Tuning an antibody against a Corallococcus carrier domain

The surface this antibody covered was a mostly helical face and an adjoining loop, with both hydrophobic and charged side chains on offer. It belonged to a carrier domain-containing protein from Corallococcus llansteffanensis. All structures and binding changes described here were computer predictions, not laboratory observations.

Target sequence: MMRPELRNTVIDEVMKRVRAGMAAPPDDGAELASLGIDSMDIITILTNLEKRAGLDFDRIVGLTPPKTLEDLLTMVEGACA

Starting antibody variable domains: VH: QVQLVQSGAEVKKPGSSVKVSCKASGGTSSNLLISWVRQAPGQGLEWMGWIIINEDIENYAQKFQGRVIITADESSNTAYMELNSLKSEDTAVYYCAKMTANIGDDAGLHLTTYIDIWGQGTMVTVSS VL: DIVLTQTPLSLPVSLGDQASISCRSSQSLYSSKRKYVLHWYLQKPGQSPKLLIYKISNRASGVPDRFSGSGSGTDFTLKISRVEAEDLGVYFCSQSLFKSPITFGAGTKLELK

Folding the sequences together gives this model.
């Protein structure tokens, strides 16, 4: 499925931007909005994943916007080589 | 409401550099996407680049690649635009501008942006 | 880069007139691979530009309903149903998509006859 290194990179970027006081990664089913992650955060996460993991923005344009962490992980897996 | 306040007007000689500051205030602690746009006297608007303040992520218009440096200081919520090797053609008002980003809606992920707040502008005059 | 061509470049009006400003892009702003969106800014004399219309047809906060935007593909229009003195200035269309260059039209000066 998803490479462990890619998953860890996504989780790292997400955890930098969750609401204060969260000590552990959320379940994959957690809604990004409930974590305090807004549209600017998602754009920032995707831009850092382009740099860190080779995310291809052309592969994500037109896809359904991610609502959960699982949605984001699936999107990133499909957009990285 | 975010407000953008820019540094004062500058008069520069050809071959020198200018650094314009843009302080954002009155908003939340969320990350800011700041664009720089210039307008020569009697001319239209020309995008120079943008920065995401808290992330040290920037992007430059091809025309300015290698001459412009866009930076930020997260602790003061301030963006900077430095333009090097100034020429008389660089005489312009330089604006910083806050962008709103939208990831998309029911029609899909689009990553659209638009400028919603403009700074007051900084006149830079390059005179020989 | 996407080139935006505005017409007219100067639009003389009387107060109370309807006004229509066109913005045409060099390529479709919507395709299967890219979804660029068009915006309008107004720059009043001696002021910074201000957001007027975003995402083709959405009025920014405080913008009166006499302003409307429409269009698709390559052709976009800003309409003012009844021009008032505070509407005078230069109108710019713009397109932007994250990670792509932002471009502006050359401007349309709305001015009294």
């Amino acid at each position: 499925m998803m490479r462990p290194e890619l998953r860890n990179t996504v989780i790292d970027e997400v955890m930098k931007r969750v609401r204060a006081g969260m000590a552990a990664p959320p379940d994959d089913g957690a809604e990004l909005a409930s974590l305090g992650i807004d549209s600017m955060d998602i754009i920032t996460i995707l831009t850092n994943l382009e740099k860190r993991a080779g995310l291809d923005f052309d592969r994500i344009v037109g896809l359904t916007p991610p609502k959960t962490l699982e949605d984001l992980l699936t999107m990133v897996e499909g957009a990285c080589a | 409401q975010v407000q953008l306040v820019q540094s004062g007007a500058e008069v520069k000689k050809p071959g020198s550099s200018v650094k314009v500051s843009c302080k954002a205030s009155g908003g939340t602690s969320s990350n800011l996407l700041i664009s720089w746009v210039r307008q020569a006297p009697g001319q239209g608007l020309e995008w120079m680049g943008w920065i995401i303040i808290n992330e040290d992520i920037e992007n430059y218009a091809q025309k300015f690649q290698g001459r412009v440096i866009i930076t930020a200081d997260e602790s003061s919520n301030t963006a900077y635009m430095e333009l090097n090797s100034l020429k008389s053609e660089d005489t312009a008002v330089y604006y910083c501008a806050k962008m709103t980003a939208n990831i998309g809606d029911d029609a899909g992920l689009h990553l659209t942006t638009y400028i919603d707040i403009w700074g007051q502008g900084t006149m830079v005059t390059v005179s020989s | 880069d996407i080139v935006l061509t505005q017409t007219p470049l100067s639009l003389p009006v009387s107060l109370g007139d309807q006004a229509s400003i066109s913005c045409r892009s060099s390529q479709s702003l919507y395709s299967s691979k890219r979804k660029y969106v068009l915006h309008w800014y107004l720059q009043k004399p001696g002021q910074s530009p201000k957001l007027l219309i975003y995402k083709i047809s959405n009025r920014a906060s405080g913008v009166p309903d006499r302003f409307s935007g429409s269009g698709s593909g390559t052709d976009f229009t800003l309409k003012i149903s009844r021009v008032e003195a505070e509407d005078l200035g230069v109108y710019f269309c713009s397109q932007s998509l994250f990670k792509s260059p932002i471009t502006f039209g050359a401007g349309t000066k709305l001015e009294l006859k």

Antibody residues are marked HC for heavy chain or LC for light chain and numbered sequentially along each chain. Unmarked residues belong to the target. A script chose the mutations, applying each set to the best design so far.

The first step changed HC glutamate 55 to aspartate, HC leucine 111 to phenylalanine and LC lysine 99 to arginine. HC Glu55 had bridged to Arg17 and contacted Thr44 and Asn48, HC Leu111 had touched Phe57, and LC Lys99 had met Glu50 and Phe57. Predicted affinity was higher, and all three were kept. HC Phe111 now reached Ile43, Leu46, Phe57, Ile60 and Val61, probably filling a hydrophobic patch that leucine had only skimmed. Both salt bridges survived, although HC Asp55 sat near the like-charged Glu13.

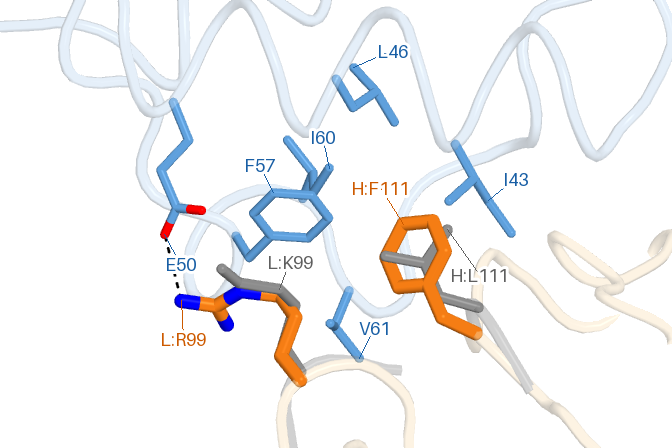
HC leucine 111 to phenylalanine and LC lysine 99 to arginine near Ile43, Glu50 and Phe57, with old side chains gray, new ones orange and target residues blue. These views use one predicted model apiece and draw its polar contacts as dashes; the discussion ignores those that don't recur across predictions.

Step two took HC isoleucine 103 to leucine, HC aspartate 105 to glutamate and LC lysine 35 to proline. The isoleucine had rested on Ser39, Ile42 and Ile43, the aspartate had grazed Pro65, and the lysine had no lasting partner. The variant underperformed in silico and was dropped. HC Leu103 kept the same neighbors, but a salt bridge gained in step one, from LC Lys33 to Asp58, disappeared. Proline may have disturbed that LC loop.

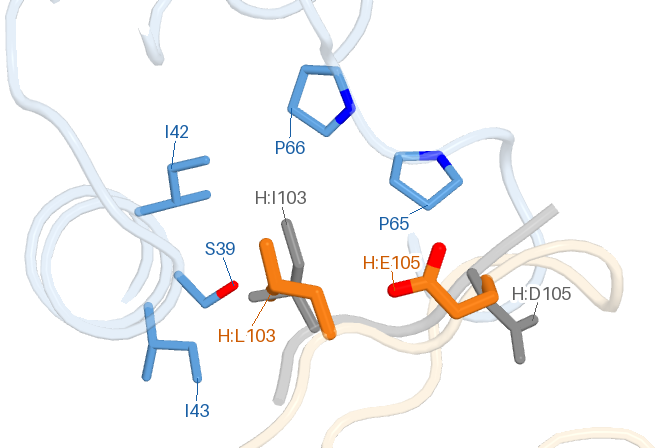
HC isoleucine 103 to leucine and HC aspartate 105 to glutamate, with Ser39, Ile42, Ile43 and Pro65.

Next came HC leucine 33 to tyrosine, HC leucine 109 to tyrosine and HC phenylalanine 111 to histidine. HC Leu33 had lain against Met40 and HC Phe111 in its patch. HC Leu109 had touched Ile60, Leu63, Pro65 and Met75, with backbone hydrogen bonds to Gly62 and Leu63. The set was expected to reduce affinity and was discarded. HC Tyr33 added hydrogen bonds to Asp41 and Thr44, but HC Tyr109 lost its packing on Leu63, Pro65 and Met75, and HC His111 held only Ile43 and Phe57. Lost hydrophobic packing likely outweighed the polar gains.

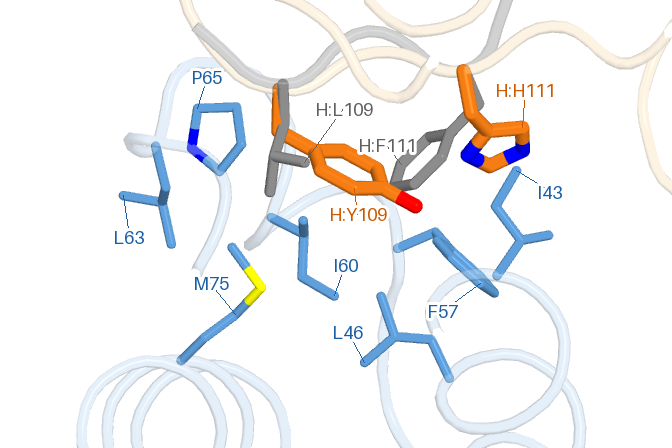
HC leucine 109 to tyrosine and HC phenylalanine 111 to histidine among Ile43, Phe57, Ile60 and Pro65.

Step four combined HC glycine 104 to phenylalanine, HC glycine 108 to leucine and LC phenylalanine 98 to tryptophan. The glycines had only brushed the target's loop, while LC Phe98 had leaned on Ile43 and Phe57. Predicted affinity was about the same, so nothing was adopted. HC Phe104 reached Ile42, Pro65 and Pro66, HC Leu108 met Gly62, and LC Trp98 added a hydrogen bond to Thr47. Losses elsewhere, including HC Leu109's packing on Ile60 and Leu63, may have offset these gains.

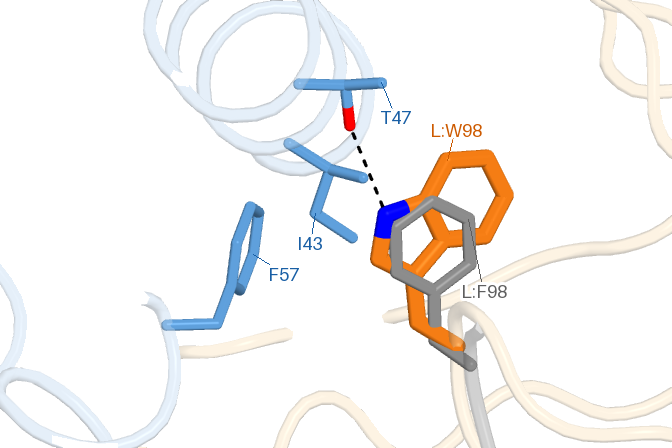
LC phenylalanine 98 to tryptophan beside Ile43, Thr47 and Phe57.

In step five, HC glycine 104 went to asparagine, HC phenylalanine 111 to valine and LC phenylalanine 98 to glutamine. The glycine had skimmed Pro65, and both rings had covered Ile43 and Phe57. Predicted affinity was far lower, and the set was rejected. HC Val111 reached only Ile43, and neither amide found a steady partner. Uncovering the hydrophobic patch was the likely cost.

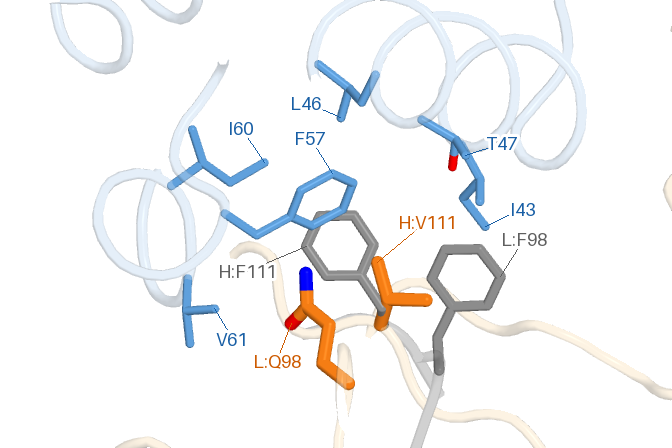
HC phenylalanine 111 to valine and LC phenylalanine 98 to glutamine around Ile43, Leu46 and Phe57.

Step six changed HC aspartate 105, at the edge of Pro65, to asparagine. Over Ile43 and Phe57, it took HC phenylalanine 111 to arginine and LC phenylalanine 98 to leucine. This variant badly underperformed in silico and was left behind. The antibody shifted, with HC Arg111 bridging to Glu50 but losing Leu46, Ile60 and Val61, and LC Leu98 leaving Phe57. A salt bridge was apparently a poor exchange for aromatic packing.

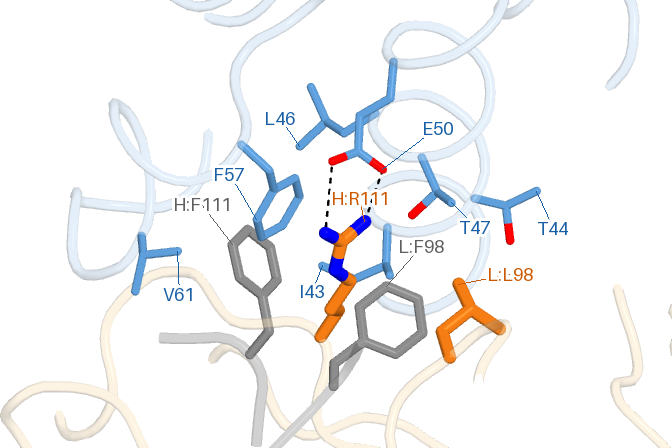
HC phenylalanine 111 to arginine and LC phenylalanine 98 to leucine, with Ile43, Glu50 and Phe57.

The seventh step returned HC aspartate 55 to glutamate and HC phenylalanine 111 to leucine, and changed HC glycine 108 to arginine. These had faced Arg17, the hydrophobic patch and the target's loop, respectively. Predicted affinity was lower, and none was retained. HC Glu55 still bridged to Arg17 and HC Arg108 hydrogen-bonded to the Gly62 backbone, but HC Leu111 touched only Phe57. That suggested, without proving, that the ring had mattered in step one.

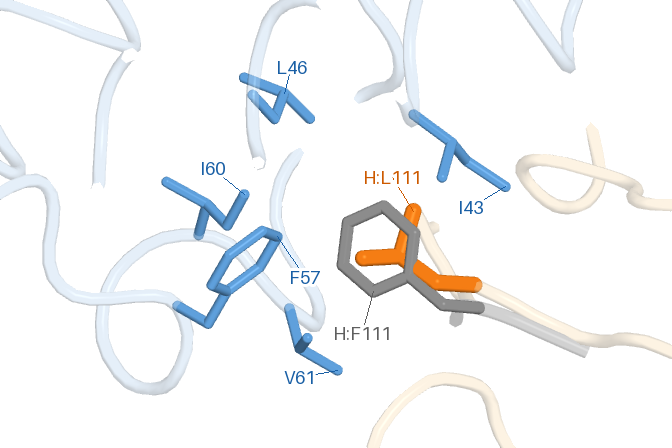
HC phenylalanine 111 to leucine against Ile43, Leu46, Phe57, Ile60 and Val61.

Step eight made four HC mutations: serine 30 to asparagine, glycine 104 to tyrosine, leucine 109 to isoleucine and phenylalanine 111 to tyrosine. The first two sites had little or no contact, the leucine had gripped the target's loop, and the phenylalanine had filled the patch. Together they were expected to reduce affinity sharply and were set aside. HC Asn30 made only glancing contacts, HC Tyr104 met Pro65 and HC Ile109 still held the loop, but HC Tyr111 kept only Phe57. Its hydroxyl may have been unwelcome among nonpolar side chains.

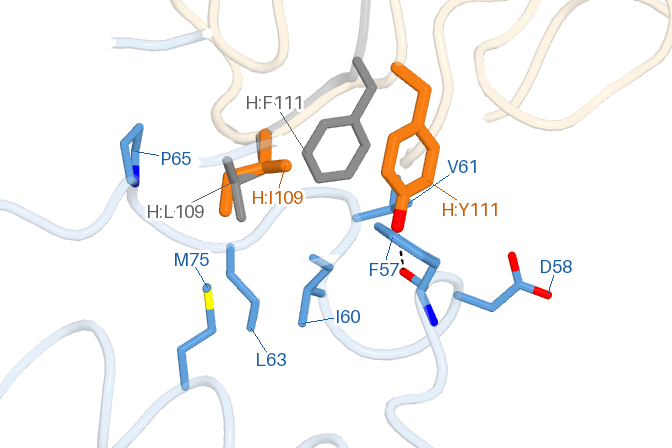
HC leucine 109 to isoleucine and HC phenylalanine 111 to tyrosine near Phe57, Ile60, Leu63 and Pro65.

Step nine changed HC isoleucine 52, on Met40, to phenylalanine, HC aspartate 105, near Pro65, to arginine, and HC phenylalanine 111, in the patch, to isoleucine. The result underperformed in silico and was not kept. The first two replacements found no new partners, and HC Ile111 covered just Ile43 and Phe57, suggesting that hydrophobicity without the ring's reach was insufficient.

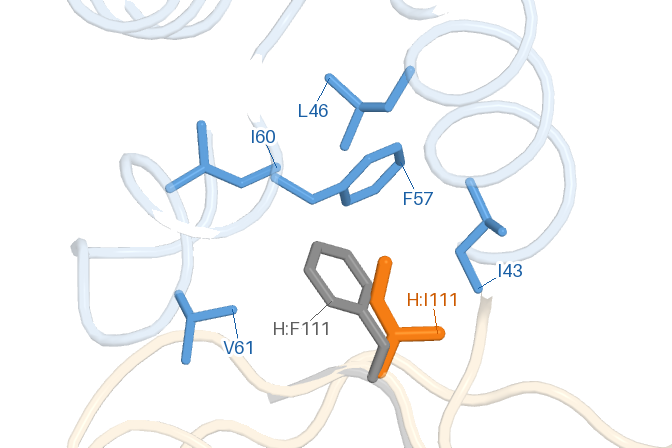
HC phenylalanine 111 to isoleucine beside Ile43, Leu46, Phe57, Ile60 and Val61.

The tenth step brought HC isoleucine 53 to methionine, HC isoleucine 103 to leucine, HC glycine 108 to arginine and HC leucine 109 to isoleucine. HC Ile53 had no steady contact, HC Ile103 had touched Ser39, Ile42 and Ile43, and the other two had lain along the target's loop. The combination was expected to enhance affinity and became the best design so far. HC Ile109 added Thr64 and HC Arg108 settled on Gly62, while HC Leu103 let go of Ser39 and HC Met53 stayed uninvolved. The bridge to Asp58 was lost, so it was apparently dispensable. A closer fit to the loop may have helped. Three of these mutations had appeared in losing sets, a warning against judging one by its companions.

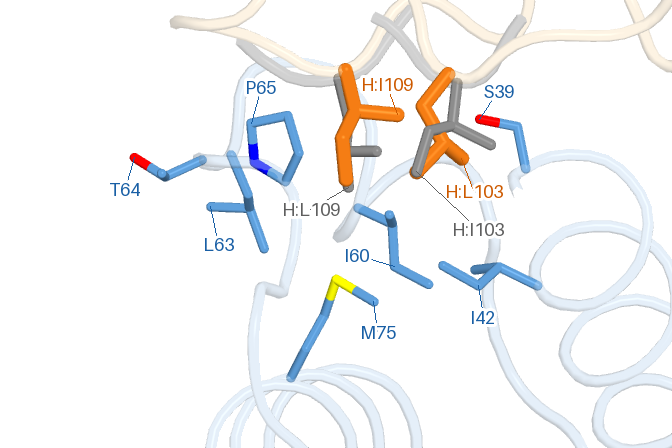
HC leucine 109 to isoleucine and HC isoleucine 103 to leucine, with Ile42, Leu63, Thr64 and Pro65.

Step eleven took HC isoleucine 52 to arginine, HC aspartate 55 to serine and LC lysine 33 to arginine. The isoleucine had touched Met40, the aspartate had engaged Arg17, Thr44 and Asn48, and the lysine was now unpaired. Predicted affinity was much lower, and the set was abandoned. HC Arg52 hydrogen-bonded to Thr44 and the Met40 backbone, and LC Arg33 met Val61, but HC Ser55 hardly reached the target. Losing the Arg17 salt bridge and Asn48 hydrogen bond plausibly hurt.

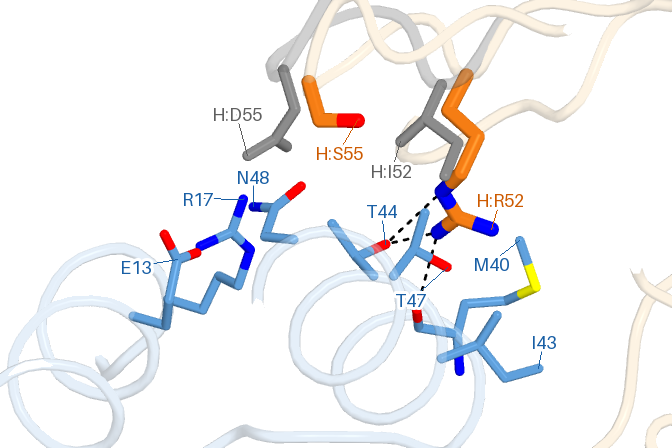
HC isoleucine 52 to arginine and HC aspartate 55 to serine near Arg17, Met40, Thr44 and Asn48.

Step twelve changed HC glutamate 58 to glutamine, HC aspartate 106 to proline and HC alanine 107 to tryptophan. The glutamate had no stable contact, and the others had only grazed the loop around Pro65. The variant outperformed the best design so far in silico, and all three were carried forward. Contacts were essentially unchanged and did not explain this. Proline may have stiffened the HC loop, or shedding two acids may have suited a target with several of its own.

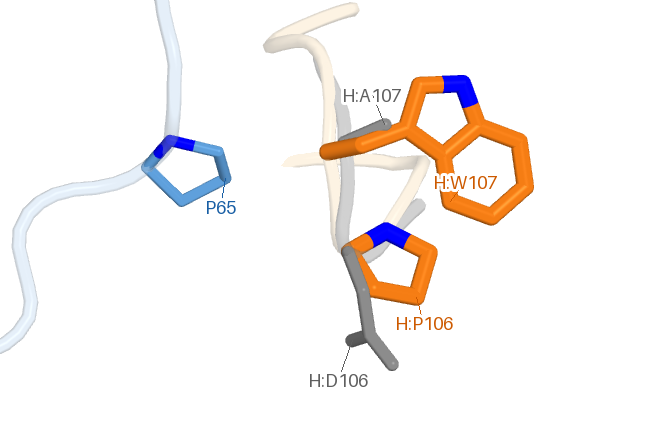
HC aspartate 106 to proline and HC alanine 107 to tryptophan beside Pro65.

Then came HC alanine 101 to tyrosine, HC leucine 103 to glutamine and HC phenylalanine 111 to tryptophan. The alanine had brushed Ser39, Met40 and Ile43, the leucine had rested on Ile42 and Ile43, and the phenylalanine had spanned the patch. This thirteenth variant fell far short in silico and was dropped. HC Tyr101 met Met40, but HC Gln103 lost contact and HC Trp111 kept only Val61. Glutamine was probably too polar for its site and tryptophan too bulky.

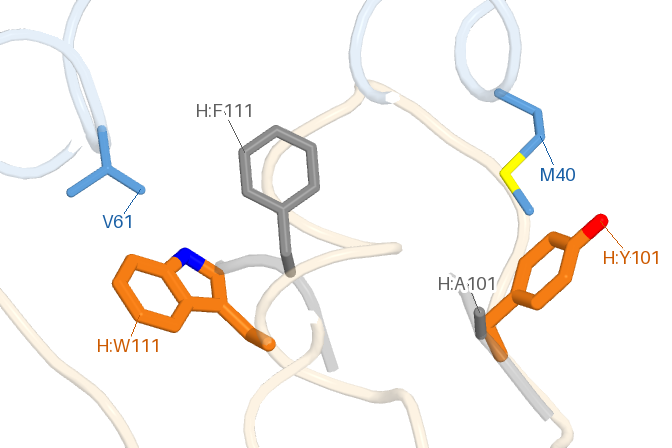
HC phenylalanine 111 to tryptophan and HC alanine 101 to tyrosine near Met40 and Val61, with the old binder laid onto the new pose.

Step fourteen took HC aspartate 55 to asparagine, HC isoleucine 109 to leucine and LC phenylalanine 98 to histidine. Their partners had included Arg17, the target's loop, and Ile43 and Phe57, respectively. Predicted affinity was far lower, so none survived. HC Asn55 traded the salt bridge for a hydrogen bond, HC Leu109 lost its packing on Ile60, Leu63 and Thr64, and LC His98 made no lasting contact. Any of these could have contributed.

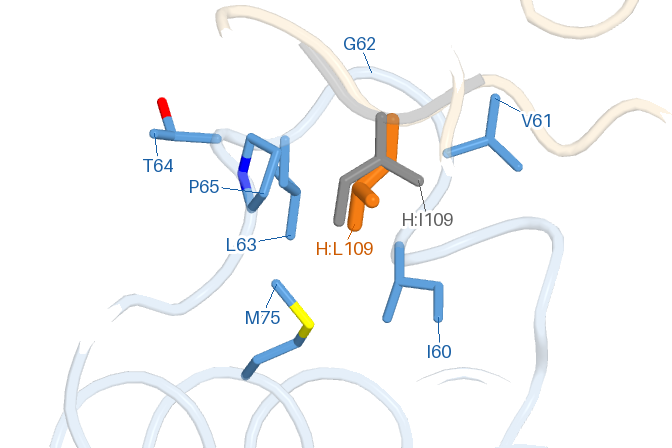
HC isoleucine 109 to leucine along Ile60, Leu63, Thr64, Pro65 and Met75.

Step fifteen changed HC leucine 33 to isoleucine, HC leucine 103 to isoleucine and HC tryptophan 107 to phenylalanine. The first had touched Met40, the second Ile42 and Ile43, and the third had skimmed the loop. The set was expected to reduce affinity and was discarded. HC Ile33 and HC Phe107 kept those contacts, but HC Ile103 swapped Ile43 for Ser39, and HC Ile52 slipped off Met40. Small shape changes may have loosened the fit.

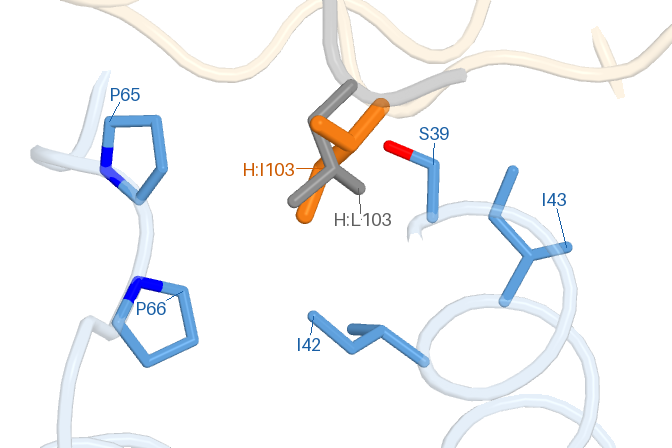
HC leucine 103 to isoleucine beside Ser39, Ile42 and Ile43.

In step sixteen, HC asparagine 31 went to histidine, HC leucine 33 to phenylalanine and LC phenylalanine 98 to methionine. The asparagine had grazed Met40 and Thr44, the leucine had touched Met40, and the ring had covered Ile43 and Phe57. The design underperformed in silico and was passed over. HC His31 hydrogen-bonded to Asp38 and Asp41, and HC Phe33 stayed on Met40. However, LC Met98 lost Phe57 and HC Asp55 lost Asn48, which perhaps cost more.

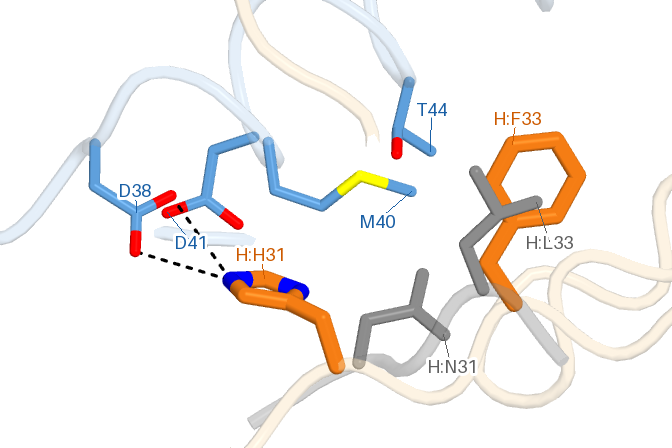
HC asparagine 31 to histidine and HC leucine 33 to phenylalanine, with Asp38, Met40, Asp41 and Thr44.

Step seventeen combined HC leucine 33 to isoleucine, HC isoleucine 109 to threonine, HC phenylalanine 111 to tryptophan and LC phenylalanine 98 to proline. The originals had covered Met40, the loop and the hydrophobic patch. Predicted affinity was much lower, and the set was rejected. No reliable structure of the complex emerged, possibly because several hydrophobic anchors had changed at once.

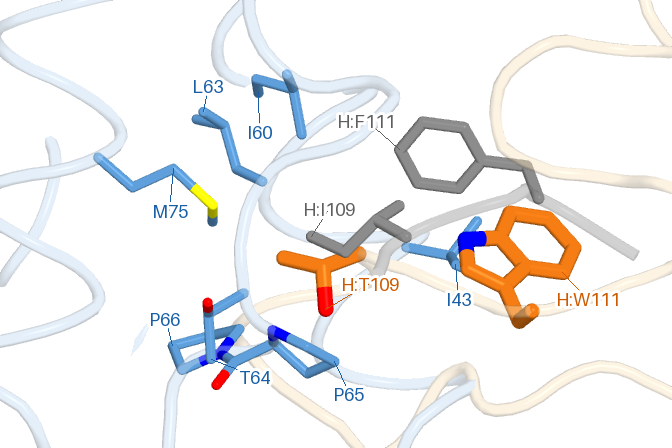
HC isoleucine 109 to threonine and HC phenylalanine 111 to tryptophan near Ile43, Ile60 and Pro65, with the variant laid onto the earlier design's pose.

Step eighteen changed HC asparagine 31 to leucine, HC arginine 108 to tyrosine and LC arginine 99 to glycine. HC Asn31 had brushed Met40 and Thr44, HC Arg108 had rested on Gly62, and LC Arg99 had bridged to Glu50 while touching Phe57. These mutations were expected to reduce affinity greatly and were not kept. The antibody's placement was too uncertain to read contacts from, though removing Glu50's partner was a plausible cause.

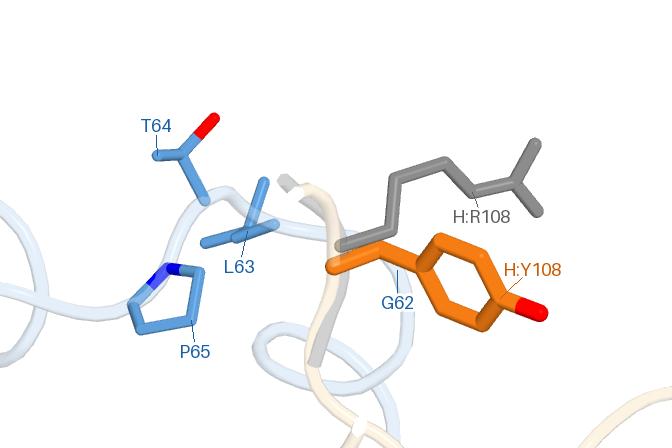
HC arginine 108 to tyrosine beside Gly62, Leu63, Thr64 and Pro65.

The best design overall was the one from step twelve, carrying the mutations of steps one, ten and twelve. It far outperformed the starting antibody in silico, and its interface was modelled with confidence.

Final sequences: VH: QVQLVQSGAEVKKPGSSVKVSCKASGGTSSNLLISWVRQAPGQGLEWMGWIIMNDDIQNYAQKFQGRVIITADESSNTAYMELNSLKSEDTAVYYCAKMTANLGDPWRIHFTTYIDIWGQGTMVTVSS VL: DIVLTQTPLSLPVSLGDQASISCRSSQSLYSSKRKYVLHWYLQKPGQSPKLLIYKISNRASGVPDRFSGSGSGTDFTLKISRVEAEDLGVYFCSQSLFRSPITFGAGTKLELK

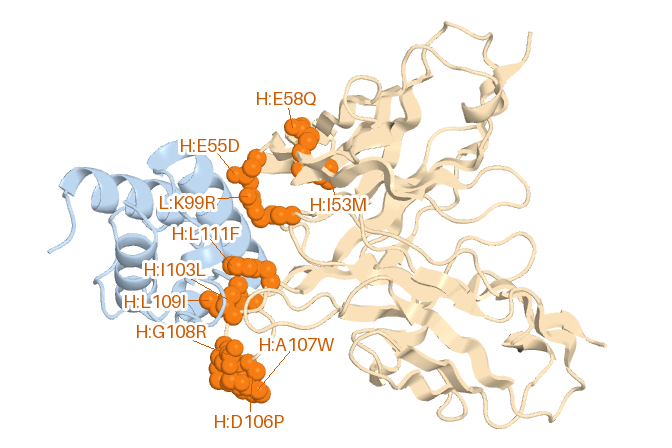
The whole final complex, with the target pale blue, the binder pale orange and side chains that differ from the start as orange spheres.

Since mutations always came in groups, single-residue preferences remained inferences. The predictions favored phenylalanine at HC 111, across Ile43, Leu46, Phe57, Ile60 and Val61, with a second aromatic ring at LC 98, where phenylalanine served and tryptophan seemed tolerated. They favored isoleucine at HC 109, with its backbone bonded to Gly62 and Leu63, and arginine beside it at HC 108. Aliphatic side chains suited HC 103 on Ile42 and Ile43, HC 33 and HC 52 on Met40, and HC 57 on Thr47 and Lys51. Around this core, the favored design placed an acid at HC 55 for Arg17 and a base at LC 99 for Glu50, with proline and tryptophan at the lightly touching HC 106 and HC 107.

The predictions argued against any tested replacement for HC Phe111, against polar side chains at LC 98 or HC 103, and against removing the charge from HC 55 or LC 99. Above all, they disfavored giving up hydrophobic packing to gain extra hydrogen bonds.